# Antibody mutations against a Kibdelosporangium helix-turn-helix protein

The target was a helix-turn-helix domain-containing protein from Kibdelosporangium.

Target sequence: MSPQNRPPDLRRNLGAKLRRMREAAHLRLEVAAPKLDKSRSALHRVETGETKANVHLVRSMMDLYDTYDPTLLDEVRKANQTSNPRNRTKPTA

Starting antibody Fv, numbered sequentially along each chain: VH: EVQLVESGGGLVQPGGSLRLSCAASGFTIGDYEISWVRQAPGKGLEWVASISTYFGSTDYADSVKGRFTISADTSKNTAYLQMNSLRAEDTAVYYCARHDQLDEGTDLWGQGTLVTVSS VL: DIQMTQSPSSLSASVGDRVTITCRASQDIYSALAWYQQKPGKAPKLLIYSASSLQSGVPSRFSGSGSGTDFTLTISSLQPEDFATYYCQQYASTRFTFGQGTKVEIK

Co-folded model of the target and the binder:
């Protein structure tokens, strides 16, 4: 198993990608966070990988940042797979 | 205690190059966004470039894009501005500055270093 | 880029006066606005962030207000040490822009 496939590394890589999407849209935390219904610190923690990004948040990010990456939701699922046994949401297409 | 110190300014001919350094102490630059802001003599403040090394992101003002490169070496806790193809209108005091990571303003500025571009 | 227009360009006022400086953004910047004070030969100093939040160590005679496109810096009772140039700055965009500055002179 390569180091980039471990859940903590996947979450950090995902967070950094989400941050770069925001920066490519030229949005600062002050603007983006309230539009995503998050505090600045909560959005910052998602971007650093300290907290998980859920699928709904990431969909909102793609809409807000006008960036559509078809592999992004799969990256979210991979980053979240190993952390919470109660996370049994049904897949949606 | 917490400070930014610029260096590397001086007199340079048009078309020349110069590299500015911004050394940080009392905090880790990798935890912040570092910007260069310049001020021509008797004029206002103009943002030049920004870097966030944790995220690997940079941005530039249109007036310097393609000529200036911002970078950082986190092991030296230092940011840099490489300035190429310098023009007379680049003459200014160059400040490095730290923008708060939670968007609470640009709360730390260096003392500035003067760059003079003159024949 | 987001343009920031300050007014006035300069003003003269007496010690004790209430001074008001305005800043207008070319588009909605929400509350992502900072105010700086700069004295000759010195670096800028942060006064106000998030439009109205006072930076630590800044005297309470300084206050900021506004959101959206129209913002105001107020000095409630001008002191001799407030001779400076004041700048607004938007940070709604990653491409920061500043107002052209307001020079405050005291007689």
């Amino acid at each position: 198993m390569s180091p980039q496939n471990r859940p903590p590394d996947l979450r950090r890589n995902l967070g950094a990608k989400l941050r770069r999407m925001r920066e490519a849209a030229h949005l600062r935390l002050e603007v983006a966070a309230p539009k995503l219904d998050k505090s600045r610190s909560a959005l910052h923690r998602v971007e650093t990988g300290e907290t998980k990004a859920n699928v709904h948040l990431v969909r909102s990010m793609m809409d807000l940042y006008d960036t559509y990456d078809p592999t992004l939701l799969d990256e979210v699922r991979k980053a979240n797979q190993t952390s919470n046994p109660r996370n049994r949401t049904k897949p949606t297409a | 205690e917490v400070q930014l110190v610029e260096s590397g300014g001086g007199l340079v001919q048009p078309g020349g190059s110069l590299r500015l350094s911004c050394a940080a102490s009392g905090f880790t630059i990798g935890d912040y966004e570092i910007s260069w802001v310049r001020q021509a003599p008797g004029k206002g403040l103009e943002w030049v470039a920004s870097i966030s090394t944790y995220f690997g992101s940079t941005d530039y003002a249109d007036s310097v894009k393609g000529r200036f490169t911002i970078s950082a070496d986190t092991s030296k806790n230092t940011a840099y501005l490489q300035m190429n193809s310098l023009r007379a209108e680049d003459t200014a005091v160059y400040y490095c500055a730290r923008h708060d990571q939670l968007d609470e303003g640009t709360d730390l500025w260096g003392q500035g270093t003067l760059v003079t571009v003159s024949s | 880029d987001i343009q920031m227009t300050q007014s006035p360009s300069s003003l003269s006022a007496s010690v004790g006066d209430r001074v008001t400086i305005t800043c207008r953004a070319s588009q909605d910047i929400y509350s992502a606005l900072a105010w700086y004070q700069q004295k000759p030969g010195k670096a800028p100093k942060l006064l106000i962030y998030s439009a109205s939040s006072l930076q630590s160590g800044v005297p309470s005679r300084f206050s900021g207000s506004g959101s959206g496109t129209d913002f105001t810096l107020t000095i409630s009772s001008l002191q001799p040490e407030d001779f400076a140039t004041y700048y607004c700055q938007q940070y709604a965009s990653t491409r920061f822009t500043f107002g052209q500055g307001t020079k405050v002179e005291i007689k």

All structures and changes in binding described here came from computation, not experiment.

## The heavy-chain CDR3 loop

The first mutant changed heavy-chain aspartate 100, which only grazed the target's Arg28, to lysine. The mutation was predicted to be beneficial. Lys100 made no steady target contact, while heavy-chain His99 lost its hydrogen bond to Arg28 and heavy-chain Glu104 its salt bridge to the target's Arg40, so the contacts did not explain the gain. This mutant became the template, the best design so far and the basis for further mutations.

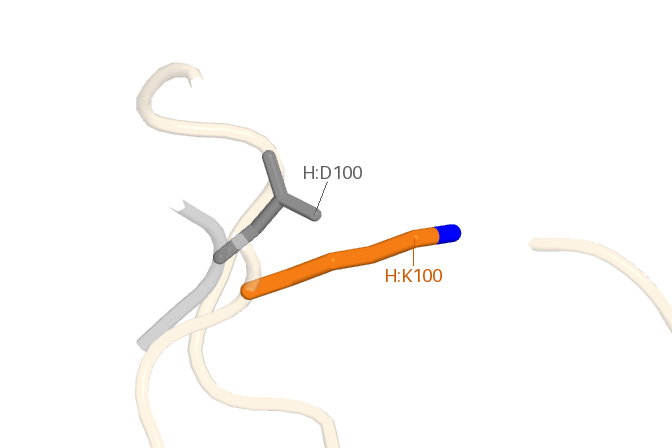
Heavy-chain aspartate 100 to lysine, with no target residue near enough to draw; close-ups show old side chains in gray, new ones in orange and target residues in blue. Here and below, any dashes link polar atoms that lie close in one sampled model; some don't hold up in repeat predictions, and the text doesn't count them.

## Contacts around the target's Glu23, His26 and Arg40

The next mutant combined heavy-chain serine 57 to tyrosine, heavy-chain leucine 102 to glutamate and light-chain threonine 94 to isoleucine. On the target, Ser57 had hydrogen-bonded to Glu23, and Leu102 had packed against Ser41 and His44 while its backbone bonded to Arg40. Thr94 had touched Glu23 and Arg28 and bonded to His26 through both side chain and backbone. The combination was predicted to be strongly deleterious. No reliable complex emerged, and no single mutation could be blamed.

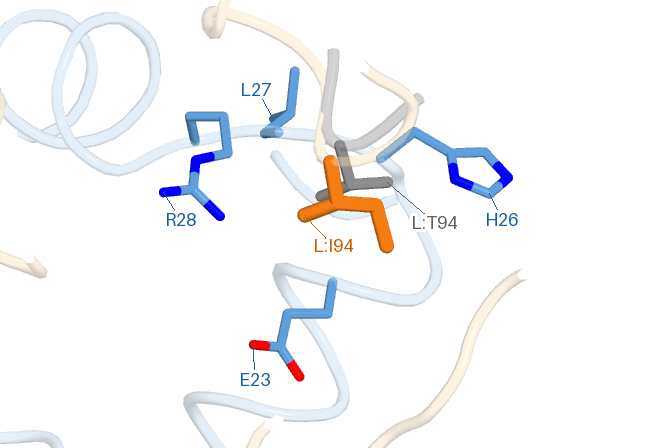
Light-chain threonine 94 to isoleucine, overlaid on the template's pose beside the target's Glu23, His26, Leu27 and Arg28.

Light-chain threonine 94 to isoleucine was also tried with heavy-chain serine 57 to glycine and light-chain serine 50 to arginine. Ser50 had hydrogen-bonded to the target's Glu30. A strongly deleterious effect was predicted. Ile94 kept the backbone bond to His26 but lost the side-chain one, Gly57 hardly reached Glu23, and Arg50 pressed against the target's Arg40. Lost hydrogen bonds and repulsion between the arginines probably outweighed the contacts gained elsewhere.

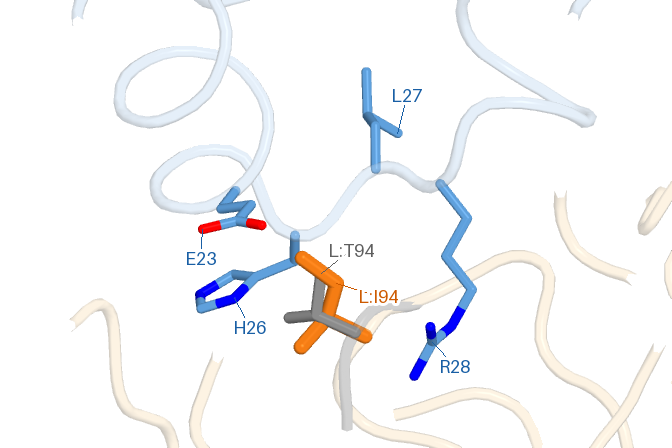
Light-chain threonine 94 to isoleucine among the target's Glu23, His26, Leu27 and Arg28.

Heavy-chain leucine 102 to phenylalanine came next, with light-chain tyrosine 91 to phenylalanine and serine 93 to threonine. Tyr91 had rested against the target's Glu30, and Ser93 had brushed its His26 and Arg28. Though chemically modest, the set was predicted to be highly deleterious. It gave no dependable binding geometry, leaving the cause unresolved.

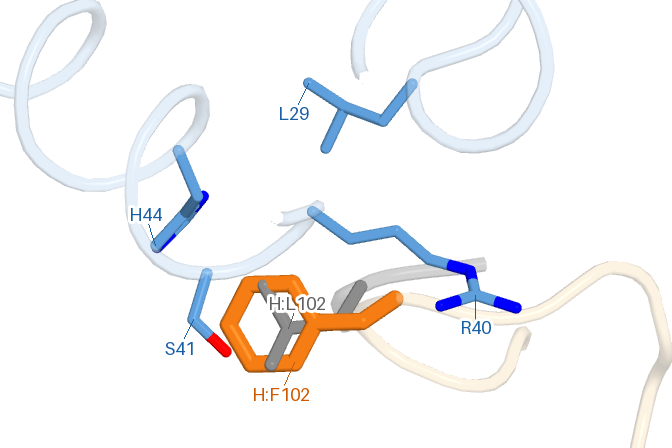
Heavy-chain leucine 102 to phenylalanine near the target's Leu29, Arg40, Ser41 and His44.

Light-chain threonine 94, the partner of the target's His26, was then changed to glutamate alone. This was predicted to be severely deleterious, with no credible pose. Like isoleucine, glutamate lacks the hydroxyl that bonded to His26, and its charge may also have been repelled by the target's Glu23.

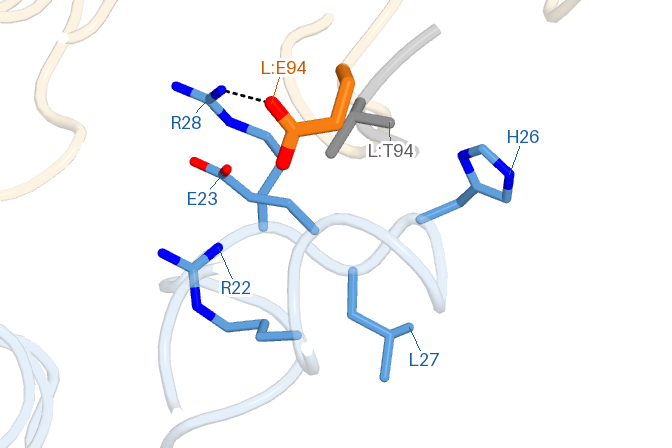
Light-chain threonine 94 to glutamate near the target's Arg22, Glu23, His26 and Arg28.

Another mutant joined heavy-chain serine 57 to tyrosine with light-chain tyrosine 30 to glutamate and serine 50 to tryptophan. The serines had bonded to the target's Glu23 and Glu30 respectively, while Tyr30 had lain against its Val31 and Lys35, hydrogen-bonding to the latter. The predicted effect was strongly deleterious. The antibody could not be placed reliably, perhaps because large rings crowded two sites that suited small hydroxyl groups.

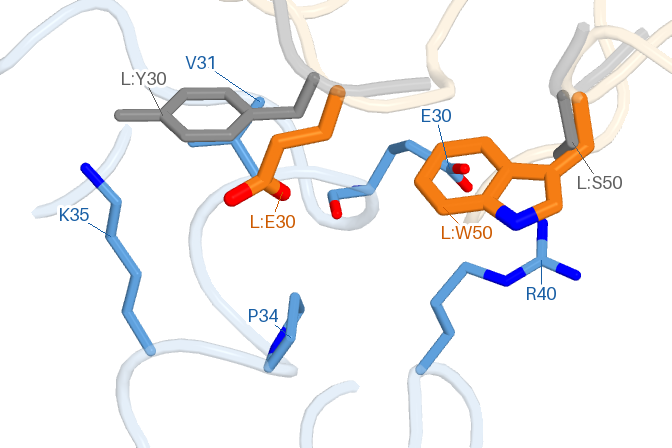
Light-chain tyrosine 30 to glutamate and serine 50 to tryptophan, overlaid on the template's pose by the target's Glu30, Val31, Lys35 and Arg40.

Heavy-chain phenylalanine 55 to lysine was tested with light-chain serine 50 to arginine and tyrosine 91 to leucine. Phe55 had packed against the target's Ala16, Arg19, Glu47 and Thr48, with a backbone bond to Arg20; the other two had contacted Glu30. These mutations were predicted to be very deleterious together. No trustworthy pose was found, but adding positive charges near the target's Arg19, Arg20 and Arg40 was a plausible cause.

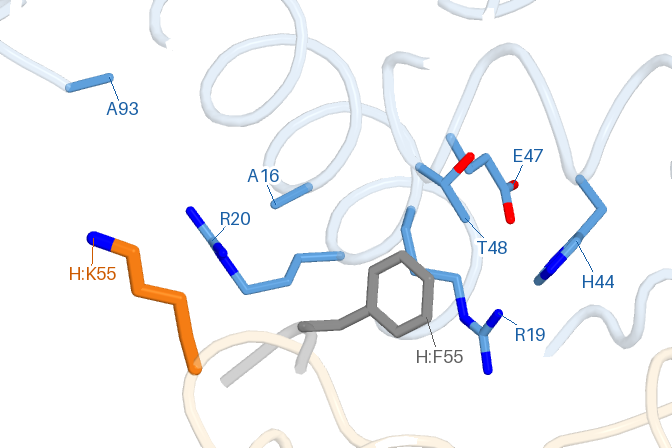
Heavy-chain phenylalanine 55 to lysine, overlaid on the template's pose among the target's Ala16, Arg19, Arg20, Glu47 and Thr48.

## The target's Arg28 and its neighbors

Heavy-chain aspartate 103 was changed to threonine. The aspartate had formed a salt bridge with the target's Arg28, hydrogen-bonded to the backbone of Leu29 and Glu30, and bonded through its own backbone to Arg40. This single mutation was predicted to be strongly deleterious, and the complex became uncertain. A carboxylate can pair with arginine while accepting backbone hydrogen bonds, a double role that neutral threonine probably could not fill.

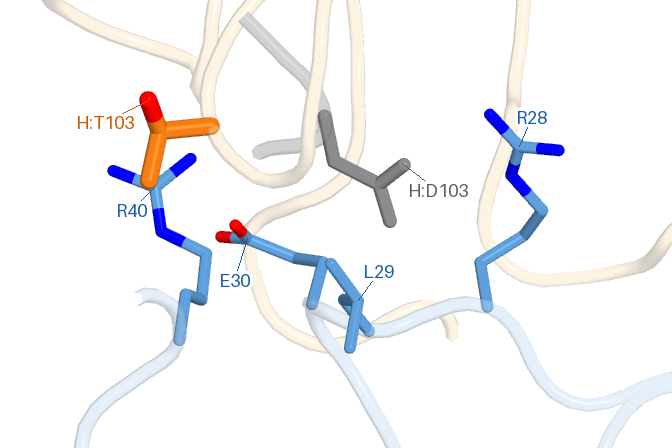
Heavy-chain aspartate 103 to threonine, overlaid on the template's pose with the target's Arg28, Leu29, Glu30 and Arg40.

Heavy-chain aspartate 103 to valine was combined with serine 57 to histidine and leucine 102 to aspartate in the same chain. The original residues had engaged the target's Arg28, Glu23 and His44 respectively. The prediction was again strongly deleterious, without a convincing pose. Losing the carboxylate at 103 may have sufficed, and placing one at 102 did not rescue the mutant.

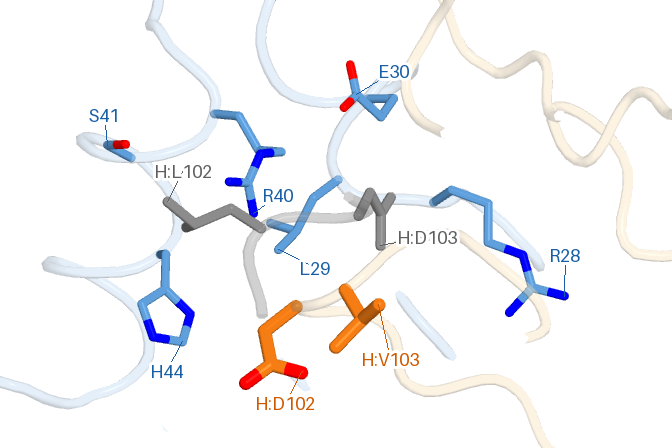
Heavy-chain leucine 102 to aspartate and aspartate 103 to valine near the target's Arg28, Glu30, Arg40 and His44.

Heavy-chain glutamate 33 to arginine, glycine 56 to serine and leucine 102 to glycine were introduced together. Glu33 had formed a salt bridge with the target's Arg28, Gly56 had skimmed Arg20, and Leu102 had covered Ser41 and His44. The trio was predicted to be highly deleterious. No reliable arrangement resulted, though charge reversal beside Arg28 and the loss of leucine's packing were both reasonable suspects.

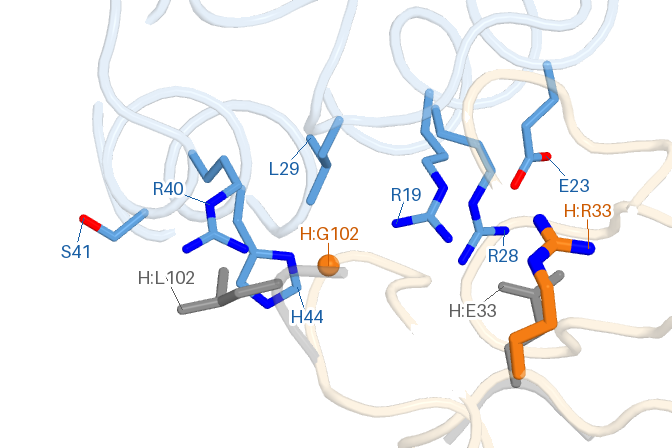
Heavy-chain leucine 102 to glycine and glutamate 33 to arginine, overlaid on the template's pose near the target's Arg19, Arg28, Arg40 and His44.

In the light chain, serine 31 to aspartate accompanied alanine 92 to proline and arginine 95 to lysine. Ser31 had lightly touched the target's Glu30, Ala92 had bonded backbone to backbone with Arg28, and Arg95 had leaned on His26. This mutant was predicted to be severely deleterious and had no well-defined pose. Proline may have distorted the backbone pairing, and aspartate may have repelled Glu30.

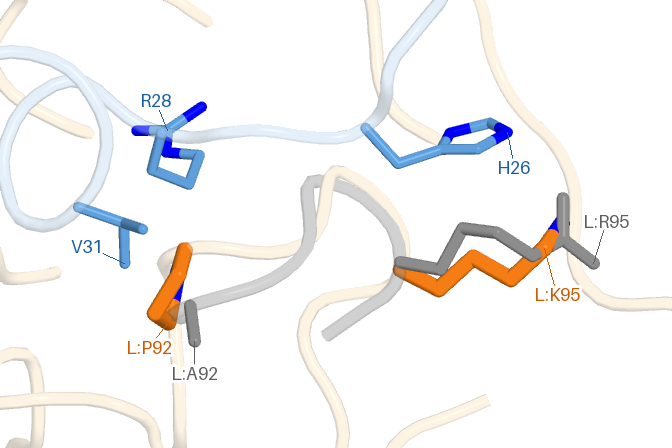
Light-chain alanine 92 to proline and arginine 95 to lysine, overlaid on the template's pose by the target's His26, Arg28 and Val31.

## The helices bearing the target's Glu23 and Glu30

Another heavy-chain mutant carried phenylalanine 55 to threonine, serine 57 to threonine and glutamine 101 to glutamate. Phe55 had spanned the target's Ala16, Arg19, Glu47 and Thr48, Ser57 had bonded to Glu23, and Gln101 had lacked a steady partner. The combination was predicted to be beneficial and became the template. Both threonines packed against Glu23 and hydrogen-bonded to it, and heavy-chain Ser52 added another bond. Glu101 had no steady contact, while heavy-chain Glu33 gained a salt bridge to Arg19 but neared the like-charged Glu23. The hydroxyl cluster may have outweighed heavy-chain Tyr54's lost contacts with the target's Arg12 and Thr48, although no mutation was tested alone.

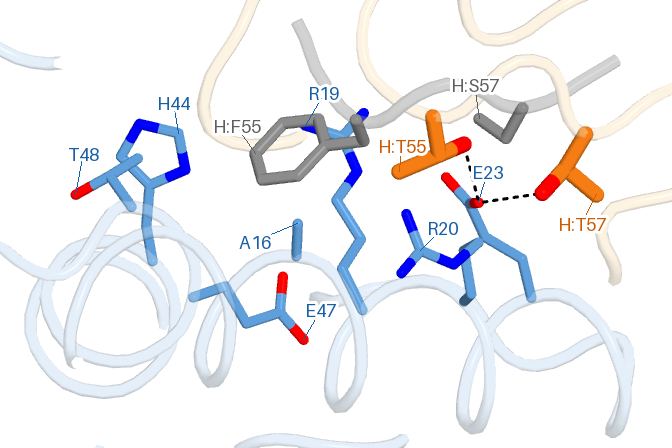
Heavy-chain phenylalanine 55 to threonine and serine 57 to threonine near the target's Arg19, Arg20, Glu23 and Thr48.

Light-chain serine 31, at the fringe of the target's Glu30, was changed to isoleucine. A beneficial effect was predicted, and the mutation joined the template. Ile31 packed against Glu30, light-chain Tyr30 traded the target's Val31 and Lys35 for Glu30, and light-chain Tyr91 hydrogen-bonded to it. Heavy-chain Glu101 also met the target's His44. Isoleucine probably helped by covering the glutamate's nonpolar stem without adding a competing charge.

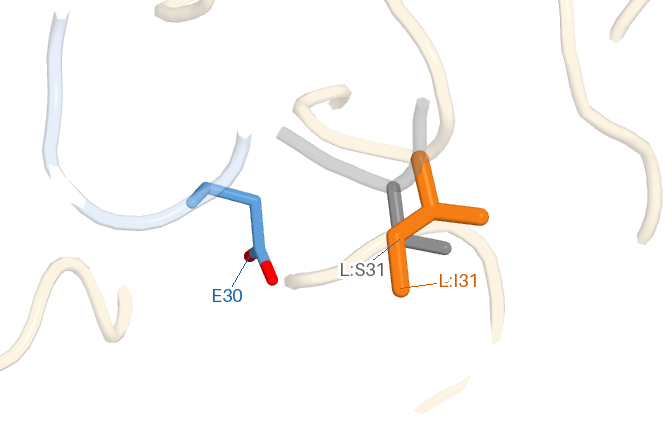
Light-chain serine 31 to isoleucine beside the target's Glu30.

## The heavy-chain loops and their supporting residues

Heavy-chain glycine 105, which had no steady target contact, was changed to leucine. The mutation was predicted to be strongly deleterious. Leu105 gained no partner, and heavy-chain His99 lost its bond to the target's Arg28, which had been present in this template. Heavy-chain Asp103 and light-chain Tyr30 each lost a contact with Glu30. The loop probably needed glycine's small size or flexibility to position these neighbors.

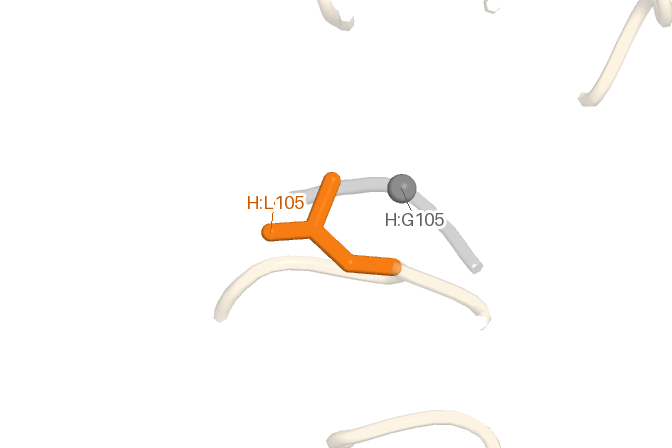
Heavy-chain glycine 105 to leucine, with no target residue near enough to draw.

Heavy-chain threonine 53 to glycine, tyrosine 54 to phenylalanine and threonine 106 to leucine were made together. Only Tyr54 had steadily touched the target, at Arg19. The set was predicted to be deleterious. Phe54 packed against the target's Ala16 and Arg19, and heavy-chain Glu104 against Arg40, while positions 53 and 106 still had no partners. Heavy-chain Ser52 lost its bond to Glu23, which may have cost more than the added packing returned.

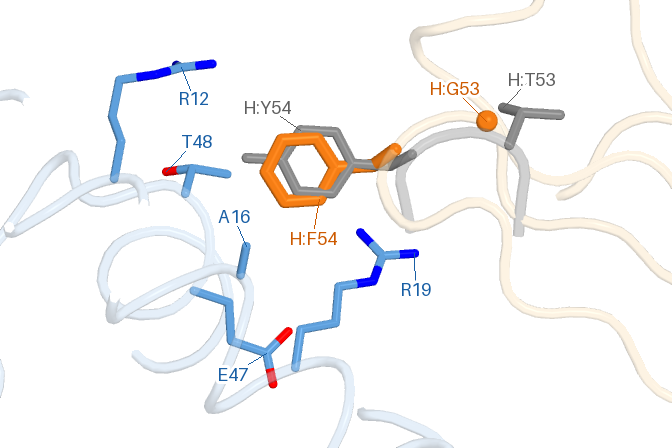
Heavy-chain tyrosine 54 to phenylalanine and threonine 53 to glycine near the target's Arg12, Ala16, Arg19, Glu47 and Thr48.

## The whole interface

The best design carried heavy-chain Thr55, Thr57, Lys100 and Glu101 with light-chain Ile31. It was predicted to bind far better than the starting antibody, with moderate confidence in the modelled interface.

Final sequence: VH: EVQLVESGGGLVQPGGSLRLSCAASGFTIGDYEISWVRQAPGKGLEWVASISTYTGTTDYADSVKGRFTISADTSKNTAYLQMNSLRAEDTAVYYCARHKELDEGTDLWGQGTLVTVSS VL: DIQMTQSPSSLSASVGDRVTITCRASQDIYIALAWYQQKPGKAPKLLIYSASSLQSGVPSRFSGSGSGTDFTLTISSLQPEDFATYYCQQYASTRFTFGQGTKVEIK

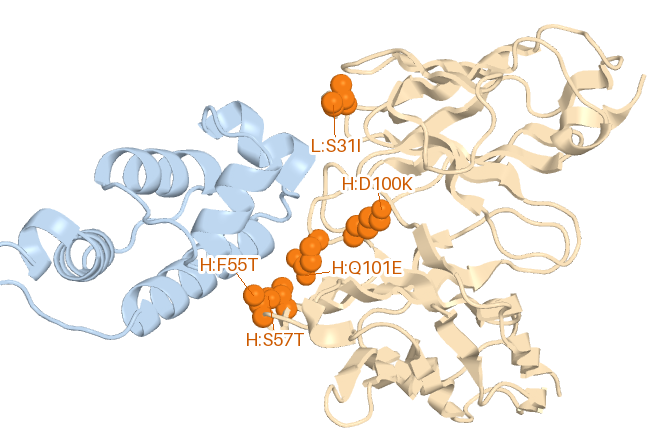
The final complex, with the target in pale blue, the antibody in pale orange and side chains that differ from the start as orange spheres.

The predictions favored acidic side chains facing the target's arginines: heavy-chain Glu33 and especially Asp103 at Arg28, Glu104 at Arg40 and, in the final model, Glu101 at Arg19. They favored small hydroxyl-bearing residues at heavy-chain 52, 55 and 57 around the target's Glu23, and threonine at light-chain 94 against His26. Around the target's Glu30, they favored packing from light-chain Tyr30 and Ile31, with hydrogen bonds from Ser50 and Tyr91. Heavy-chain Leu102 against the target's His44 and the backbone pairing of light-chain Ala92 with Arg28 were retained, though neither was tested alone.

The clearest changes to avoid, by these predictions, were removing the carboxylate at heavy-chain 103, putting an acid at light-chain 94 and adding bulk at heavy-chain 105. Positive charges facing the target's arginines and large rings at heavy-chain 57 or light-chain 50 also appeared unfavorable, but only on the evidence of combined mutations.